The target is a bacterial four helix bundle protein: MPDVVTYRDLDAWSQSMDLVEQCYKVTRSFPADERFGLTSQLRRAACSIPSNVAEGHCRRSTAVYANHVSIALGSHGELETSLDIACRLGMLSKAEKLALDLATASVGRLLSGLHRSLENKIARSIPPRR

The starting binder is an antibody Fv: VH: QVQLVQSGAEVKKPGSSVKVSCKASGGSLGLNTFSWVRQAPGQGLEYLGWIVLDTGVAKYNEKFKGRVTITADKSTSTAYMELSSLRSEDTAVYYCARDLREPGDHYPLAYWGQGTMVTVSS VL: DVVMTQSPLSLPVTLGQPASISCRSSQSLLGSFGNNNLYWFQQRPGQSPRRLIYKASNRASGVPDRFSGSGSGTDFTLKISRVEAEDVGVYYCMQDLDSLSTFGQGTKLEIK

Predicted structure:
Amino acid sequence: MPDVVTYRDLDAWSQSMDLVEQCYKVTRSFPADERFGLTSQLRRAACSIPSNVAEGHCRRSTAVYANHVSIALGSHGELETSLDIACRLGMLSKAEKLALDLATASVGRLLSGLHRSLENKIARSIPPRR
Amino acid sequence: QVQLVQSGAEVKKPGSSVKVSCKASGGSLGLNTFSWVRQAPGQGLEYLGWIVLDTGVAKYNEKFKGRVTITADKSTSTAYMELSSLRSEDTAVYYCARDLREPGDHYPLAYWGQGTMVTVSS
Amino acid sequence: DVVMTQSPLSLPVTLGQPASISCRSSQSLLGSFGNNNLYWFQQRPGQSPRRLIYKASNRASGVPDRFSGSGSGTDFTLKISRVEAEDVGVYYCMQDLDSLSTFGQGTKLEIK
């Protein structure tokens, strides 16, 4: 049976790292006047996803871990929105947009599954303490 | 700057398959989209499909669905188009093309390969 | 499918005179913020196609300024202000409204 020893073993982490790379590749040629606008926003949202997965995984509390995955899900929504904005503004090709949509959808499913697994663990852990 | 070099001409029998390659050299930003377009002798241009090299995501012209397969090898910056169940009407020059990815111009078909003649005859 | 219709299909022109090629689409190509998803290509005899115009009116790098594109919605025009000998070839319009593009039939430009 494969064991998850580190967050680097999580598909949610590895696929979101690939997504970060893809986001950096497409934003390198965004207009210069977006450097502190959409370019910055999109990159921050993308990086936040694997960062929160890693931080949550390193914490000792399942509830804290679930909260970090919830923050990653929020950043995922921000990233999807930023990609839609870039596409509507004509800053992404249709092929690039489709590729990024498929990648973000996959990451979204992985984050949702991870969050659900953690919430199930919390539900099974009936606390005897205050 | 960007160059696209395609594999050599091919002569094929009906019912066989052909696989044409397109290797890119030169710098590229973005996700490296490759397109395939063909031109039968004396005819116009017909779009076959495209692939995003970096992700493997591909889309095909419905007319060729089931006969055309577009693939990519990211490590060699090479895209491939394979057409199966060849017919005489598939005789054409097959072009690859790709997007330019620069500020203000990330639109399709900016650079074209030299073309690959595929002749289908008995 | 979006159908692209060019006219004329054959265009003989006197050297140094203007030329005009029409392209119509079966659907509006007007996108967000007023941009049109229409492209023009030139294919000189024995050569690969070359992109001339992107988004209806923008010249690609290295394209002479005697070439210009105009139009919006369903009707588009490529103009050559003064035809030169090297302009001989076939000109295609292309739509990129959906993720897969279609071409017009081509307009063959010849010197009279």

Binder residues carry H: or L: for the heavy or light chain, each numbered sequentially, while target residues have no prefix. The site spans two mostly helical stretches, Gln22 to Ala32 and Arg88 to Ala103, mixing nonpolar side chains with charged ones such as Lys25 and Glu96. All structures and binding outcomes here are computed, not measured.

## Round 1: H:Asp54Phe/H:Arg101Asn

H:Asp54 in CDR-H2 forms a salt bridge with Lys25. H:Arg101 in CDR-H3 forms another with Glu96 and hydrogen-bonds to Ser29 and the backbones of Val26 and Met91. Were the binder to take on both swaps, the predicted result would be a large loss of binding. No reliable pose emerges. Removing complementary charges is a plausible cause, though neither swap can be blamed alone.

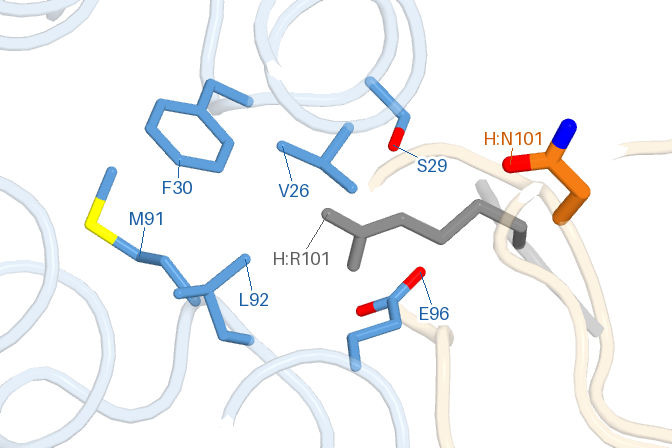
H:Arg101Asn laid onto the earlier pose, old side chain gray and new orange, with target Val26, Ser29, Met91 and Glu96 in blue. Dashes in these pictures mark polar contacts in a single prediction; the discussion ignores those that don't recur across predictions.

## Round 2: H:Asp54Lys/L:Leu97Asp

H:Asp54 pairs with Lys25, and the backbone of L:Leu97 in CDR-L3 hydrogen-bonds to Lys94. From what the model says, these swaps likely diminish binding sharply. The binder's placement becomes uncertain. Lys25 may repel the new lysine, but the light-chain swap could also contribute.

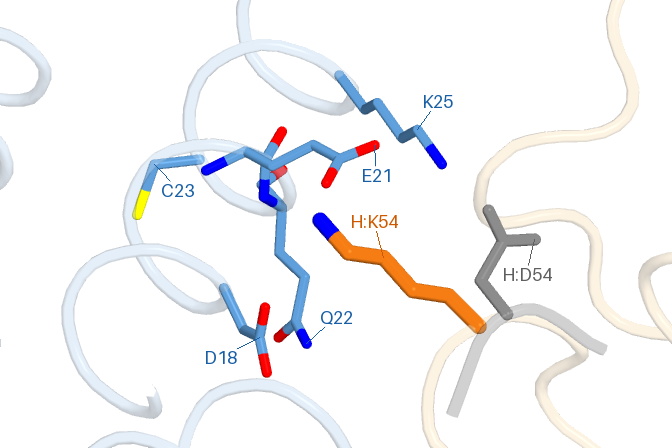
H:Asp54Lys laid onto the earlier pose, with Glu21, Gln22 and Lys25.

## Round 3: H:Val57Tyr

H:Val57 in CDR-H2 rests against Leu98, Ala99 and Leu102. Incorporating tyrosine is expected to reduce affinity. The ring keeps Leu98 and Leu102 but loses Ala99, as does H:Thr55. H:Arg101 gives up its bond to Met91, while H:Tyr107 gains one to the Gly90 backbone. The extra bulk may nudge the loop off the helix.

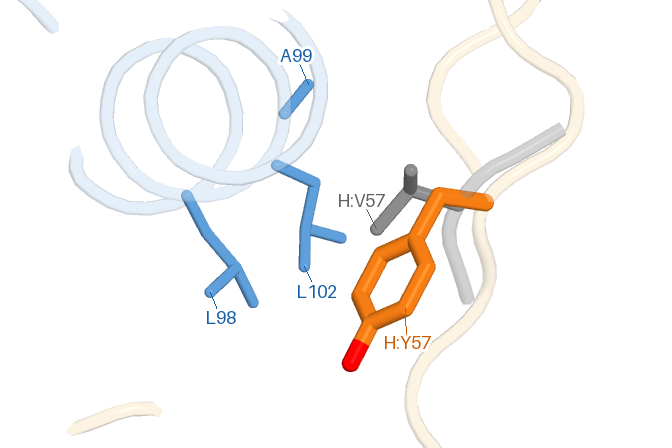
H:Val57Tyr with Leu98, Ala99 and Leu102.

## Round 4: H:Thr55Trp

H:Thr55 in CDR-H2 sits against Gln22 and Ala99. With tryptophan in place, the modelled target is engaged far worse than by the best design so far, still the starting one. The model finds no dependable pose, probably because the indole is too large for this spot between helices.

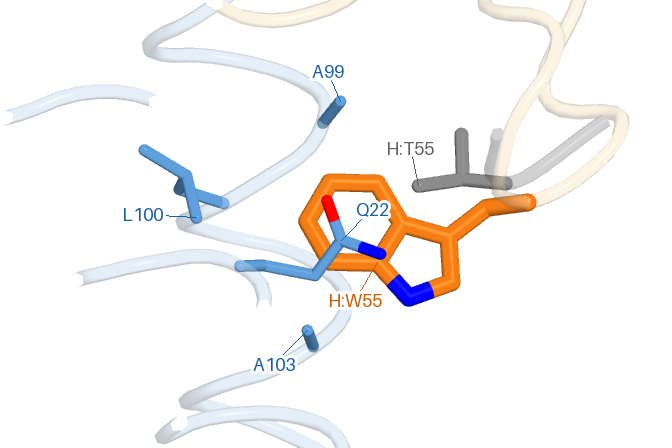
H:Thr55Trp with Gln22, Ala99, Leu100 and Ala103.

## Round 5: H:Val57Met

This swap puts a longer, flexible chain where valine meets Leu98, Ala99 and Leu102. Were the binder to adopt it, the computed result would be weaker binding. Methionine retains those partners, but H:Thr55 again loses Ala99. As with tyrosine, a larger residue seems to unseat its neighbour.

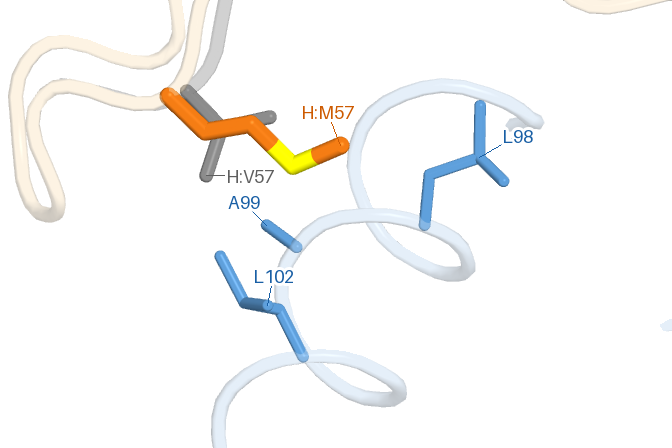
H:Val57Met with Leu98, Ala99 and Leu102.

## Round 6: L:Ser99Asn

L:Ser99 in CDR-L3 only grazes Lys94. According to the model, asparagine likely has little effect on binding, and serine stays. The new amide makes no lasting target contact, so one peripheral polar group appears about as good as the other.

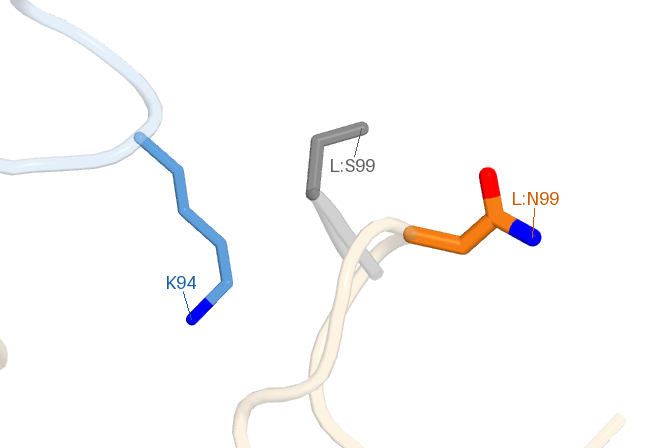
L:Ser99Asn with Lys94.

## Round 7: H:Gly30Phe

H:Gly30 in CDR-H1 shares a backbone-to-backbone hydrogen bond with Lys25. Incorporating phenylalanine is predicted to cut affinity severely. No trustworthy pose remains. Glycine permits close approach and unusual backbone angles, either of which a bulky residue could prevent.

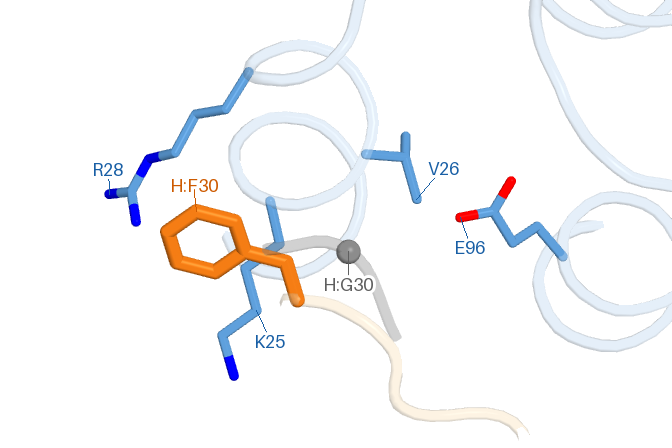
H:Gly30Phe with Lys25, Val26, Arg28 and Glu96.

## Round 8: H:Gly30Arg

The same glycine, bonded to the Lys25 backbone, becomes long and positively charged. With arginine in place, predicted engagement is far poorer than for the best design so far. The pose is again unresolved. Similar results from such different side chains suggest a limit on space or loop shape.

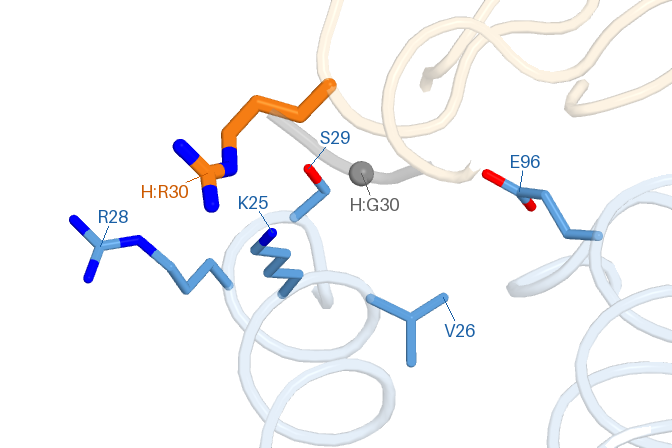
H:Gly30Arg with Lys25, Arg28, Ser29 and Glu96.

## Round 9: H:Pro103Tyr

H:Pro103 in CDR-H3 lies against Ser29. Were the binder to take on tyrosine, the modelled result would be improved binding, so the swap is carried forward. Tyrosine still meets Ser29, while H:Gly30 loses its hydrogen bond and H:Leu31 loses contact with Val26 and Leu100. These contacts do not explain the gain, though removing proline may let the loop relax.

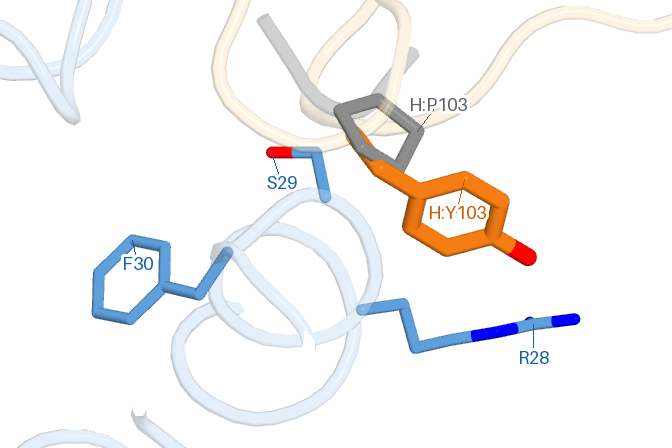
H:Pro103Tyr with Arg28, Ser29 and Phe30.

## Round 10: H:Thr55Val

H:Thr55, against Gln22 and Ala99, trades its hydroxyl for a methyl. From what the model says, this likely enhances binding, and it is kept. Valine holds the same partners, H:Leu31 regains Val26 and Leu100, and the H:Asp54 backbone bonds to Gln22. Unlike tryptophan, valine adds nonpolar character at nearly the same size, which probably suits Ala99.

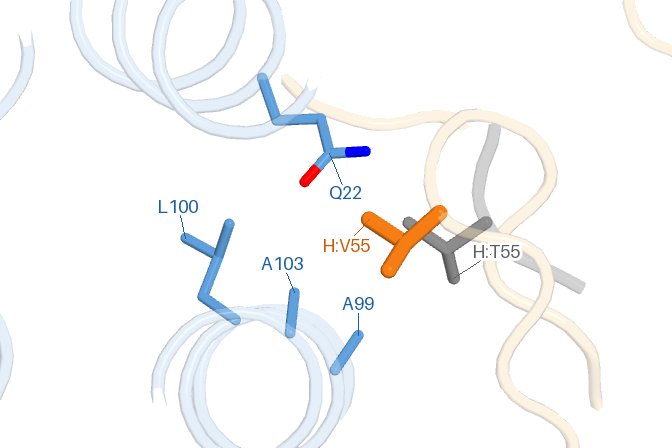
H:Thr55Val with Gln22, Ala99, Leu100 and Ala103.

## Round 11: H:Leu31Phe

H:Leu31 in CDR-H1 nestles among Gln22, Lys25, Val26, Glu96 and Leu100, its backbone hydrogen-bonded to Glu96. Incorporating phenylalanine is expected to boost affinity, and it joins the best design so far. The ring touches the same residues, although that hydrogen bond disappears, as do those from H:Asp54 to Gln22 and H:Arg101 to Ser29. Fuller packing between the helices may outweigh these losses.

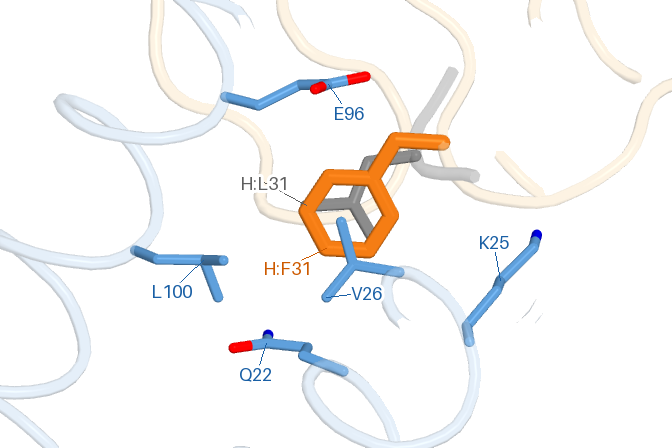
H:Leu31Phe with Gln22, Lys25, Val26, Glu96 and Leu100.

## Round 12: H:Val57Thr

H:Val57 now contacts Ala99 and Leu102. With threonine in place, the modelled target is engaged about as well as by the best design so far, and valine stays. Threonine keeps only Ala99, while H:Leu29 picks up Arg28. Set beside tyrosine and methionine, this suggests that compact shape matters more here than polarity.

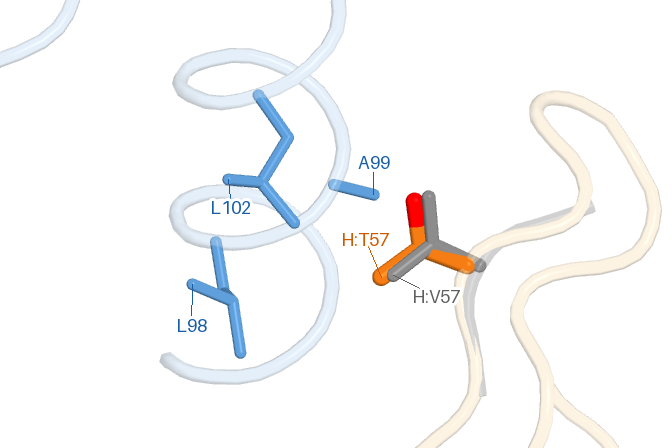
H:Val57Thr with Leu98, Ala99 and Leu102.

## Round 13: H:Tyr103Ile/L:Ser99Glu

H:Tyr103 by now only skims Arg28 through Pro31, and L:Ser99 brushes Lys94. Were the binder to take on both swaps, the predicted result would be stronger binding, and both are retained. Isoleucine settles against Pro31, while glutamate lightly touches Lys94 and Leu98. H:Leu29 gains Arg28, but H:Arg101 loses its Met91 bond and H:His106 its Ser93 contact. Nonpolar packing on Pro31 or loose attraction to Lys94 could help, and this round cannot separate them.

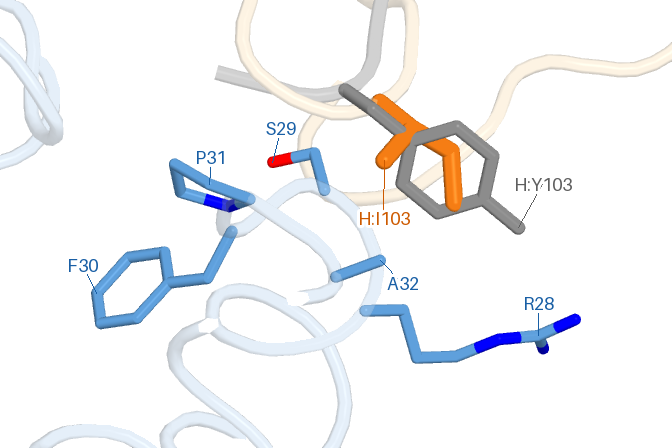
H:Tyr103Ile with Ser29, Phe30 and Pro31.

## Round 14: H:Lys59Val

H:Lys59 in CDR-H2 makes only glancing contact with Leu98. The model indicates that valine likely diminishes binding greatly. Its own contact is equally faint, but others shift: H:Leu29 leaves Arg28 and Ser29, H:Phe31 trades Leu100 for Ala99, H:Val57 gains Leu98, and H:Arg101 recovers Met91. Lysine may support the pose indirectly, though the contacts leave the size of the loss unexplained.

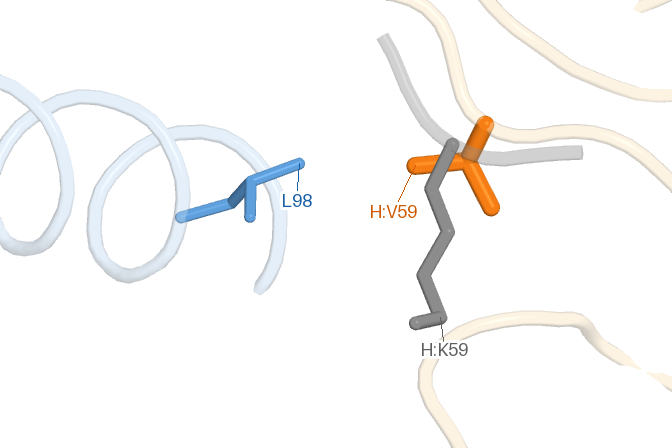
H:Lys59Val with Leu98.

## Round 15: L:Phe33Asn

L:Phe33 in CDR-L1 leans on Leu89. Incorporating asparagine is predicted to leave affinity about the same, and phenylalanine stays. Asparagine scarcely reaches Leu89 and Gly90, implying that the aromatic contact contributes little.

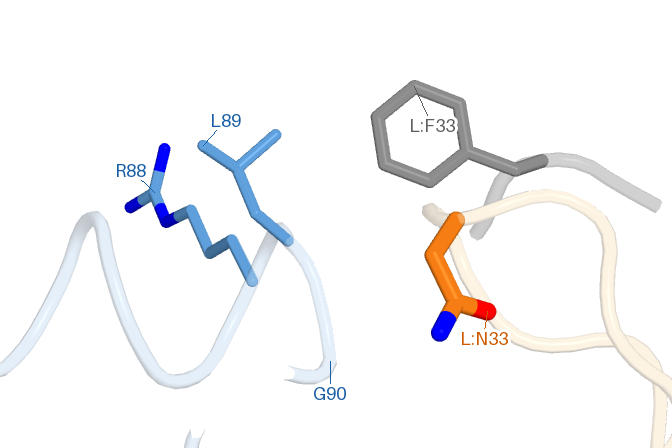
L:Phe33Asn with Arg88, Leu89 and Gly90.

## Round 16: H:Phe31Arg

H:Phe31 occupies the pocket lined by Gln22, Lys25, Val26, Glu96 and Leu100. With arginine in place, computed engagement is far worse than for the best design so far. No convincing pose is found. Despite nearby Glu96, a positive charge probably fits poorly beside Lys25 and the nonpolar Val26 and Leu100.

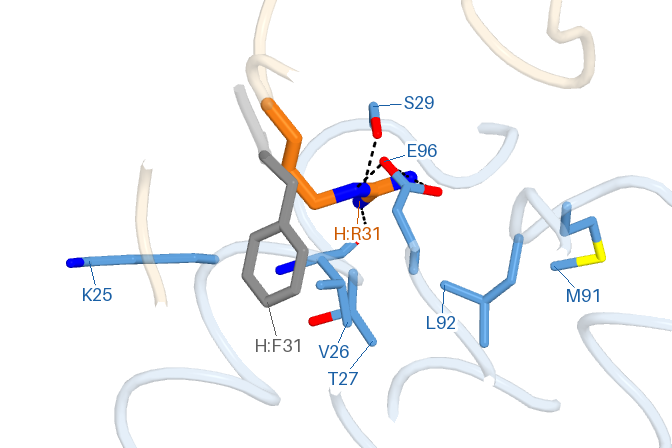
H:Phe31Arg with Lys25, Val26, Ser29 and Glu96.

## Round 17: H:Phe31Tyr

This swap adds a hydroxyl to the ring lying among Gln22, Lys25, Val26, Glu96 and Leu100. From what the model says, it likely weakens binding by a wide margin. Tyrosine hydrogen-bonds to Gln22 and reaches Ala99, and H:His106 regains Ser93. However, packing is lost between H:Leu29 and Arg28, H:Asp54 and Lys25, and H:Val55 and Ala99. Burying the hydroxyl and displacing neighbours may cost more than the new bond returns.

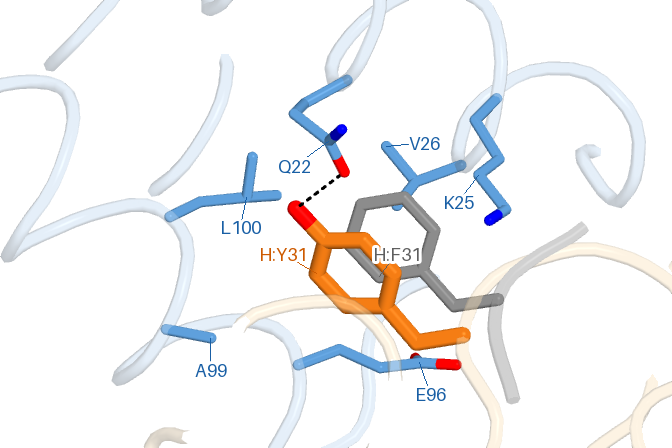
H:Phe31Tyr with Gln22, Lys25, Val26, Glu96, Ala99 and Leu100.

## The resulting design

The best design overall is that of round 13, predicted to bind far better than the start. It carries H:Leu31Phe/H:Thr55Val/H:Pro103Ile/L:Ser99Glu, and its interface is modelled with confidence.

Final sequence: VH: QVQLVQSGAEVKKPGSSVKVSCKASGGSLGFNTFSWVRQAPGQGLEYLGWIVLDVGVAKYNEKFKGRVTITADKSTSTAYMELSSLRSEDTAVYYCARDLREIGDHYPLAYWGQGTMVTVSS VL: DVVMTQSPLSLPVTLGQPASISCRSSQSLLGSFGNNNLYWFQQRPGQSPRRLIYKASNRASGVPDRFSGSGSGTDFTLKISRVEAEDVGVYYCMQDLDELSTFGQGTKLEIK

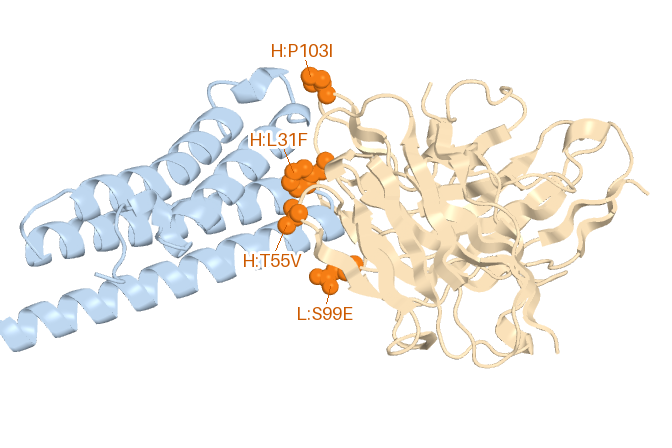
The whole final complex, target pale blue and binder pale orange, with side chains that differ from the start as orange spheres.

## What this target wants

The predictions favour an interface carried mainly by the heavy chain. Phenylalanine suits H:31, between Val26 and Leu100, where arginine and even tyrosine fare badly. Compact, branched side chains suit the surface around Ala99: valine at H:55, and valine or threonine at H:57. H:Trp50 and H:Val52 cover Ala95 but are untested.

The preferred design keeps the salt bridges from H:Asp54 to Lys25 and H:Arg101 to Glu96, although neither residue is varied alone. At H:103, tyrosine is favoured over proline, and isoleucine does better still when paired with L:Glu99. The light-chain positions L:33 and L:99 appear tolerant.

The predictions argue against bulk at H:30, H:55 or H:57, and against replacing H:Lys59 with valine, however slight its contact with the target looks.